The target is a putative holo-[acyl-carrier-protein] synthase from Schizosaccharomyces pombe. Its site combines a helical surface, where basic and hydrophobic side chains mingle, with neighboring strands and loops. The binder is an antibody Fv, numbered sequentially along each chain. Every structure and binding effect described here is predicted by computation, not measured.

Target: MGLGIDILKISRISRLIQRSPEWEKNFLKKCLCENEIKKYNLIKSNSSLPRLSEQAKWLAVRWCVKEAVFKALQPNFRVYMSMMEYVRTPTGYPSVVIHDPRFPLSPVMVSVSHEEDLVVANALYLPSMPKT

Starting design: VH: EVQLVQSGAEVKKPGASVKVSCKASGYTFTDYYMHWVRQAPGQGLEWIGYIDPKSGETTYARKFQGRVTMTADTSTSTVYMELSSLRSEDTAVYYCARALHPDYWGFAYWGQGTLVTVSS VL: DVQVTQSPSSLSASVGDRVTITCRSSQSLSLEELFELISWYLHKPGKAPQLLIYEGILRASGVPDRFSGSGSGTDFTLTISSLQPEDFATYYCQQKYKGTYTFGQGTKVEIK

Computed backbone of the complex, before any changes:
């Protein structure tokens, strides 16, 4: 069994992506999976979309939940954040898909909440979790 | 290899019911919802509803609420869709479909289709 | 309920043309929600539909890279960058919203 929690400020992400295009590029490579990079690049390039704060919130949610999942899977498994994809299931619940043959189904339950500038995420790993 | 194999064509009279089966293989049956979609001649695709084979819970499109019943038999990995009070406009090819992954919903796997003809 | 309106209803094009099909939702959603809610399908007579694009922009396995999806606000597009003879088909978008799955009315693409 494993439990992970993480909290971060959306404004921290805003400042980091404004400071350096190189930092942003390296962050995307380390923290996002291929599917998420494609989505983020579309969001970033669309002039009709909300401001930098919405981009930062999108990244912050994904970083926060992936940190929580990483903590929940230790010490049982080592996974990279770039293997993880934050999604909403067809039933509307948040989930994390891990793009690794060890995890054909999500190994964790996650919950994410945000208020103003803060994002909080929890992840629970149960070795014998029931299938959903 | 994921396969969805449906029952054969049916001819029905108005007012009757039809029950179409969809047998799944090549994956863990209870891990995925099963959707039903139809296409009437000269018309587009129309979503009917889905069933969760694990719980038996169903969700139906409003148009079909009260006329459709979906069931699942986990021992045979088979989903059934029953449509009652048939009308001529229910003449269509009926498909079962499954998502590419439980956490995504794009329908990547489809049955071969079952023609249901409703004629007086 | 969400309604999904597809345009054009049909089009004729030559091999090699760039083709764009548009799908409009009656519900204004955030871009993140729209990506999670949109799929595109190809359908030929006598065959089951084929998933082309899921999550708004992601190509399904085995789908050629000439197919791409994009979207903003209530508008979604499927683009075929260089039309091939095998691309003659009817194309459907599909939107999931609050437990329902709504198809657009379809776009028939005819090869000249």
């Amino acid at each position: 069994m494993g439990l992970g929690i993480d909290i971060l400020k959306i404004s921290r992400i805003s400042r980091l992506i404004q400071r350096s295009p190189e930092w942003e590029k390296n962050f995307l490579k380390k923290c996002l999976c291929e599917n998420e990079i494609k989505k983020y690049n579309l969001i970033k390039s669309n002039s009709s979309l909300p401001r930098l704060s919405e981009q930062a919130k999108w990244l912050a949610v994904r970083w926060c939940v992936k940190e929580a999942v990483f903590k929940a899977l230790q010490p049982n498994f080592r996974v990279y954040m770039s293997m993880m994809e934050y999604v909403r299931t067809p039933t509307g619940y948040p989930s994390v898909v891990i793009h690794d043959p060890r995890f054909p189904l999500s190994p964790v339950m996650v919950s994410v909440s945000h208020e103003e500038d803060l994002v909080v995420a929890n992840a629970l790993y149960l070795p014998s979790m029931p299938k959903t | 290899e994921v396969q969805l194999v449906q029952s054969g064509a049916e001819v029905k009279k108005p007012g009757a019911s039809v029950k179409v089966s969809c047998k799944a293989s090549g994956y863990t049956f209870t891990d995925y919802y099963m959707h039903w979609v139809r296409q009437a001649p000269g018309q587009g695709l129309e979503w009917i509803g889905y069933i969760d084979p694990k719980s038996g819970e169903t969700t139906y499109a409003r148009k079909f609420q009260g006329r459709v019943t979906m069931t699942a038999d986990t021992s045979t990995s088979t989903v059934y869709m029953e449509l009652s009070s048939l009308r001529s406009e229910d003449t269509a090819v009926y498909y079962c479909a499954r998502a590419l992954h439980p956490d995504y919903w794009g329908f990547a796997y489809w049955g071969q289709g079952t023609l249901v003809t409703v004629s007086s | 309920d969400v309604q999904v309106t597809q345009s054009p209803s049909s089009l004729s094009a030559s091999v090699g043309d760039r083709v764009t099909i548009t799908c409009r939702s009656s519900q204004s959603l955030s871009l993140e929600e729209l990506f999670e809610l949109i799929s595109w399908y190809l359908h030929k007579p006598g065959k089951a539909p084929q998933l082309l694009i899921y999550e708004g922009i992601l190509r399904a396995s085995g789908v050629p890279d000439r197919f791409s999806g994009s979207g903003s606000g209530t508008d979604f597009t499927l683009t075929i960058s260089s039309l091939q003879p095998e691309d003659f088909a009817t194309y459907y978008c599909q939107q999931k919203y609050k437990g329902t799955y709504t198809f657009g009315q379809g776009t028939k693409v005819e090869i000249k």

At the start, the heavy chain's CDR-H3 lies against target strand residues E85, V87, T89, S95 and V97. The light chain's CDR-L1 and CDR-L2 cover target helix residues K38, K39, L42 and I43, with salt bridges from light-chain E32 to target R62 and from light-chain E55 to target K39.

The first design, heavy-chain Y104M + light-chain E36D, is about level with the start by the score. In CDR-H3, tyrosine hydrogen-bonds to target E85 and rests against E85, V87 and V97, whereas methionine keeps only the V97 contact. In CDR-L1, the shorter acid still meets target R88. Contacts shift elsewhere too, so gains may offset losses. The start remains the running best.

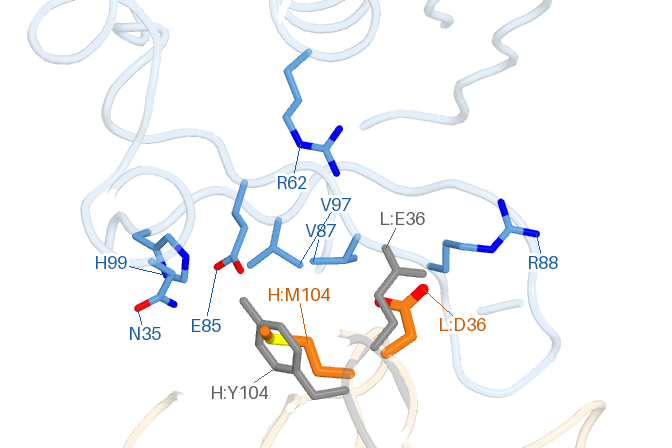
Heavy-chain Y104M + light-chain E36D, with old side chains gray, new ones orange, and target residues including E85, R88 and V97 blue. Dashes in these pictures mark polar contacts in a single prediction; a bond that most other predictions lack is treated as absent in the text.

Light-chain I57G, in CDR-L2, is far inferior by the score. Isoleucine lies against target K38 and K39, whose long hydrocarbon stems offer a nonpolar surface. With glycine, the complex cannot be modelled reliably. Lost packing and a looser loop are both plausible causes.

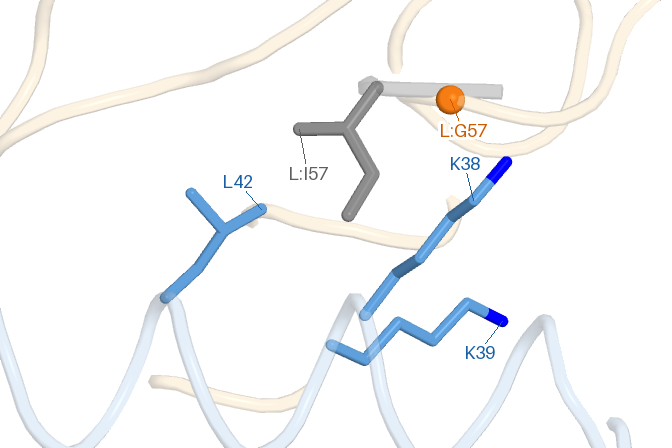
Light-chain I57G beside target K38, K39 and L42.

Heavy-chain D103G also proves far inferior. This CDR-H3 aspartate touches target T89 and V97 and hydrogen-bonds to S95, and without it no dependable binding arrangement emerges. A short carboxylate suits a serine hydroxyl, and probably helps fix the loop against the strands.

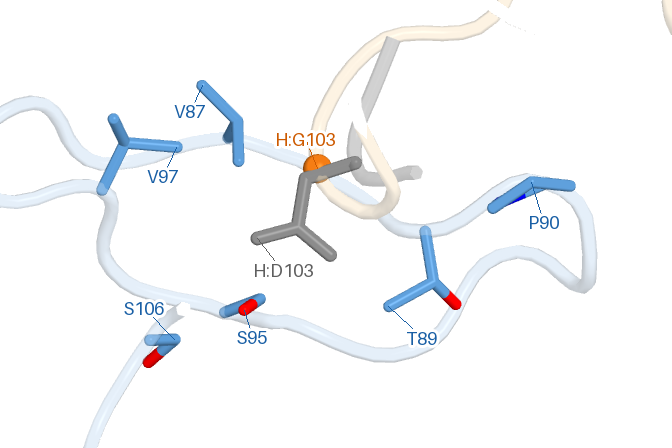
Heavy-chain D103G with target T89, S95 and V97.

With heavy-chain Y104R, the design is superior by the score and becomes the running best. Arginine trades the tyrosine's packing and hydrogen bond for a salt bridge to target E85, while heavy-chain D103 shifts its packing from target V97 to S95. Pairing with the acid appears to outweigh both the lost ring and the nearby positive charge of target K39.

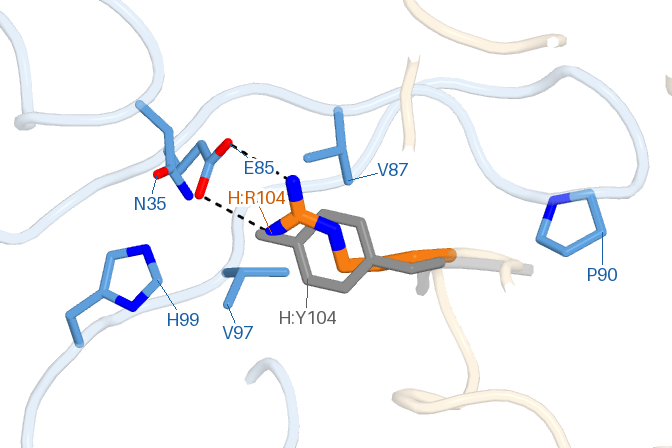
Heavy-chain Y104R facing target E85, V87 and V97.

Adding light-chain L31P + E36D leaves the score essentially unchanged. In CDR-L1, the leucine's contact with target I43 gives way to a proline contact with target E54, and the aspartate stays against target R88. The loop seems to tolerate this exchange, but neither substitution is kept.

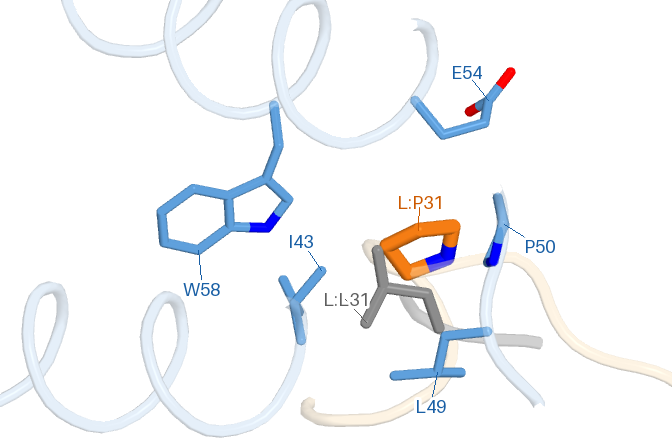
Light-chain L31P among target I43, L49, E54 and W58.

Light-chain E36F is on a par with the running best. Glutamate touches target R88 without forming a salt bridge; phenylalanine reaches both R88 and V87, and light-chain L31 picks up target L42. An aromatic ring can lie along arginine and valine side chains, yet the broader contact brings no clear advantage here, and glutamate stays.

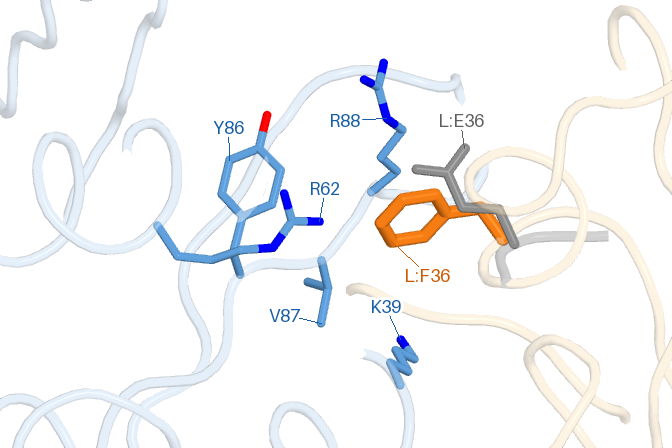
Light-chain E36F next to target Y86, V87 and R88.

Heavy-chain D103R + R104Y is far inferior by the score. It removes the side chains that bond to target S95 and E85, and the binder can no longer be placed with confidence. Because the tyrosine merely restores the starting residue, this design differs from the start only by D103R, which implicates that substitution. A long, positive side chain presumably cannot fill the role of the compact acid.

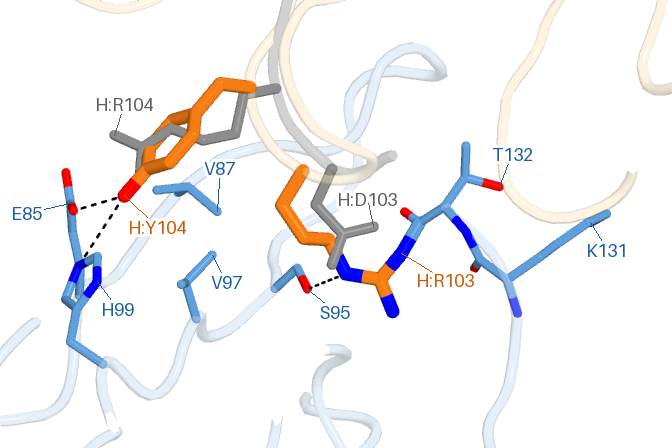
Heavy-chain D103R + R104Y with target E85, V87, S95 and V97.

Heavy-chain R104S gives a design far inferior to the running best. Serine cannot reproduce the salt bridge to target E85, and the modelled complex is too uncertain to assign new contacts. Since tyrosine and methionine are both accommodated here, charge is unlikely to be the whole explanation: the position seems to need a side chain long enough to reach the strands.

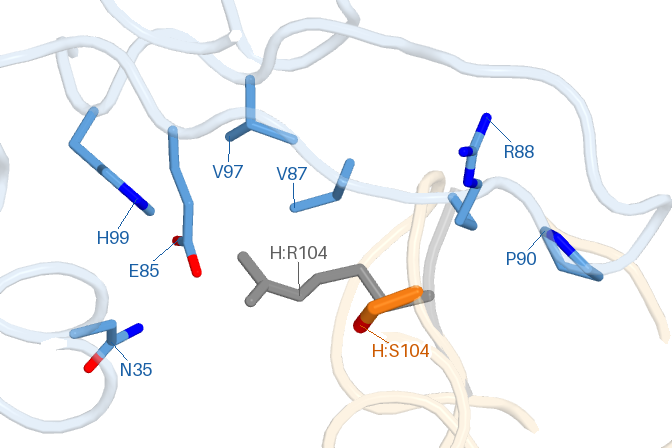
Heavy-chain R104S opposite target E85, V87 and V97.

By the score, light-chain G56L is superior, and it joins heavy-chain R104 in the running best. The CDR-L2 glycine has no consistent contact with the target, and leucine only grazes target L42, so the contacts do not explain the gain. Replacing a flexible glycine may steady the loop.

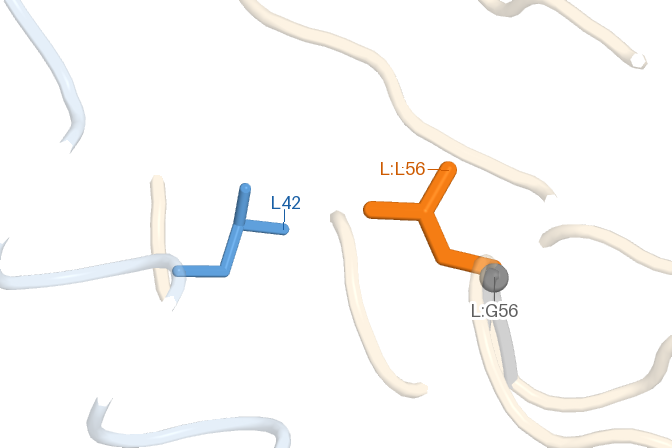
Light-chain G56L near target L42.

The design carrying heavy-chain H101R is far inferior. Arginine preserves this CDR-H3 histidine's contact with target V97 and its hydrogen bond to the backbone of target P104. Two residues along, however, heavy-chain D103 loses its hold on target T89 and S95, including the hydrogen bond. The longer, charged side chain may keep its own partners at the cost of displacing the aspartate.

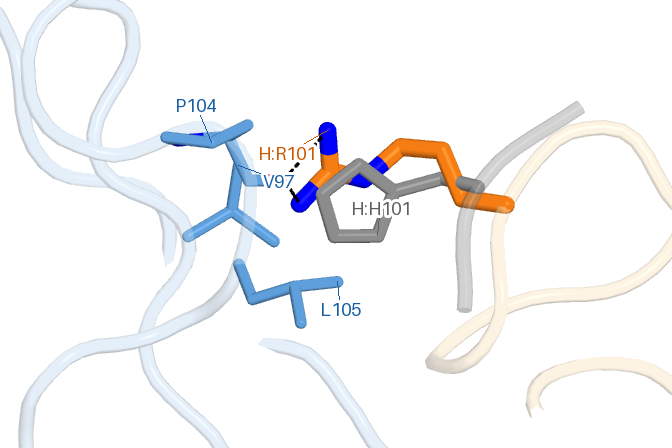
Heavy-chain H101R with target V97, P104 and L105.

Light-chain E36D on its own makes no appreciable difference to the score and is not retained. One methylene shorter than glutamate, aspartate now just brushes target R88, while light-chain L31 gains a contact with target W58. Close contact between an acid and R88 appears to contribute little.

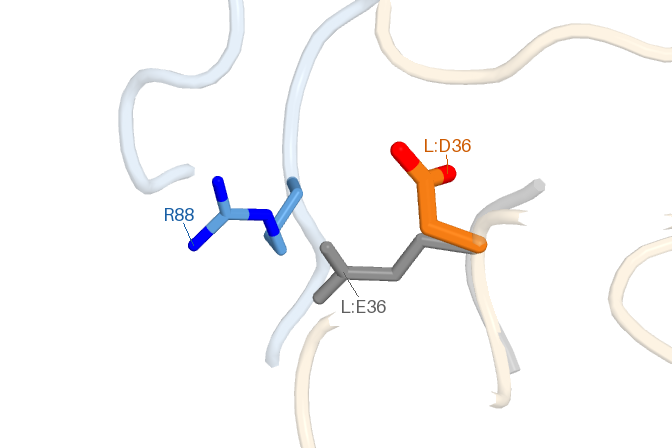
Light-chain E36D beside target R88.

Heavy-chain R104Y is inferior by the score. Tyrosine recovers its hydrogen bond to target E85 and its packing against E85, V87 and V97, but the salt bridge disappears, as do contacts elsewhere, such as that of light-chain L58 with target K39. The comparison again suggests that charge pairing is worth more here than aromatic packing, and arginine stays.

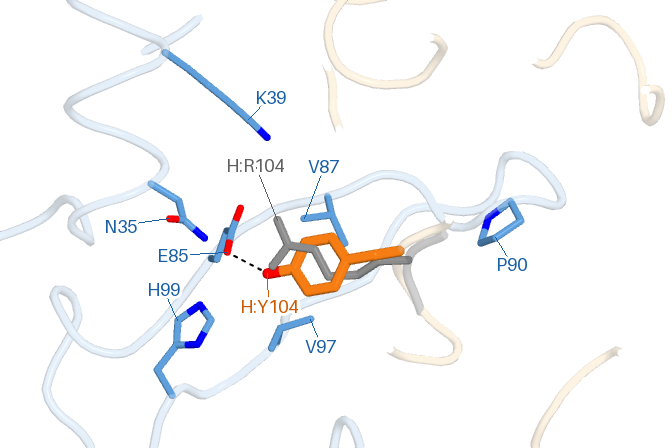
Heavy-chain R104Y among target K39, E85, V87 and V97.

Light-chain I57V scores about the same as the running best, which stands. Isoleucine spans target K38 and K39, while the smaller valine touches only K38. Set beside the glycine result, this suggests that a branched nonpolar side chain matters more than its exact length.

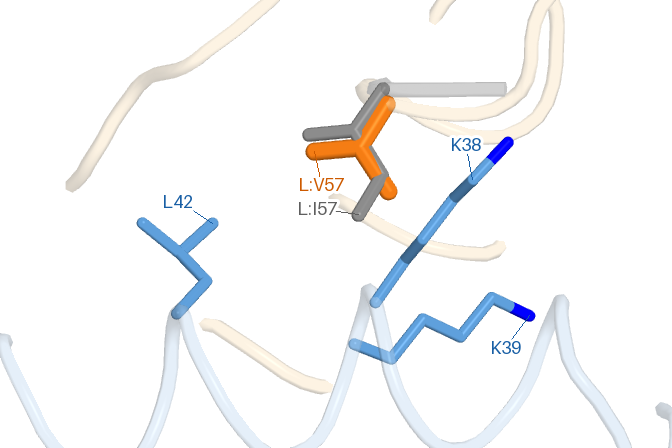
Light-chain I57V with target K38, K39 and L42.

Combined, light-chain E36F + I57V is superior by the score, and both substitutions are kept. Phenylalanine adds target V87 to the glutamate's R88 contact, and valine retains target K39 from the isoleucine's two lysines. Elsewhere, light-chain E32 gains a hydrogen bond to target W58, and light-chain L31 and L58 reach target L42 and K38 respectively, while heavy-chain Y33 leaves target P90 and T91. The light chain may be settling closer to the helices. Neither substitution helps alone, although E36F alone is tested only without light-chain L56, so neither can be given sole credit.

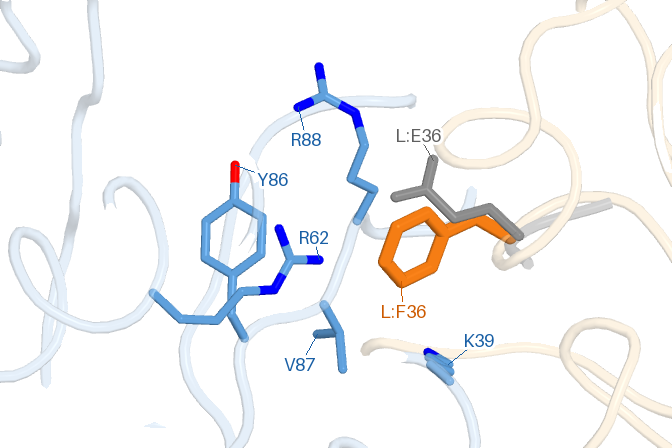
Light-chain E36F with target R62, V87 and R88.

The best design overall thus carries heavy-chain Y104R and light-chain E36F + G56L + I57V. It is far superior to the start by the score, and its interface is predicted with confidence.

Final design: VH: EVQLVQSGAEVKKPGASVKVSCKASGYTFTDYYMHWVRQAPGQGLEWIGYIDPKSGETTYARKFQGRVTMTADTSTSTVYMELSSLRSEDTAVYYCARALHPDRWGFAYWGQGTLVTVSS VL: DVQVTQSPSSLSASVGDRVTITCRSSQSLSLEELFFLISWYLHKPGKAPQLLIYELVLRASGVPDRFSGSGSGTDFTLTISSLQPEDFATYYCQQKYKGTYTFGQGTKVEIK

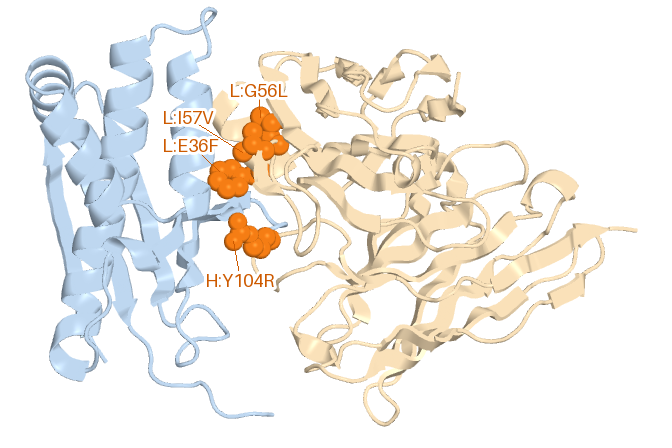
The whole final complex, with the target pale blue, the binder pale orange, and side chains that differ from the start as orange spheres.

On the target's strands, the predictions favor a precisely arranged CDR-H3: a short acid at heavy-chain 103 to hydrogen-bond with target S95, a long positive side chain at heavy-chain 104 to pair with target E85, and heavy-chain H101 and P102 against target V97 and L105. On the helices, they favor nonpolar cover from light-chain L31, F35, V57 and L58, flanked by salt bridges from light-chain E32 and E55 to target R62 and K39, though several of these residues are never varied. They also prefer leucine to glycine at light-chain 56 and, alongside L56 and V57, an aromatic ring at the otherwise tolerant light-chain 36. The choices to avoid, for predicted binding, are glycine at light-chain 57 or heavy-chain 103, serine at heavy-chain 104, and arginine at heavy-chain 101 or 103.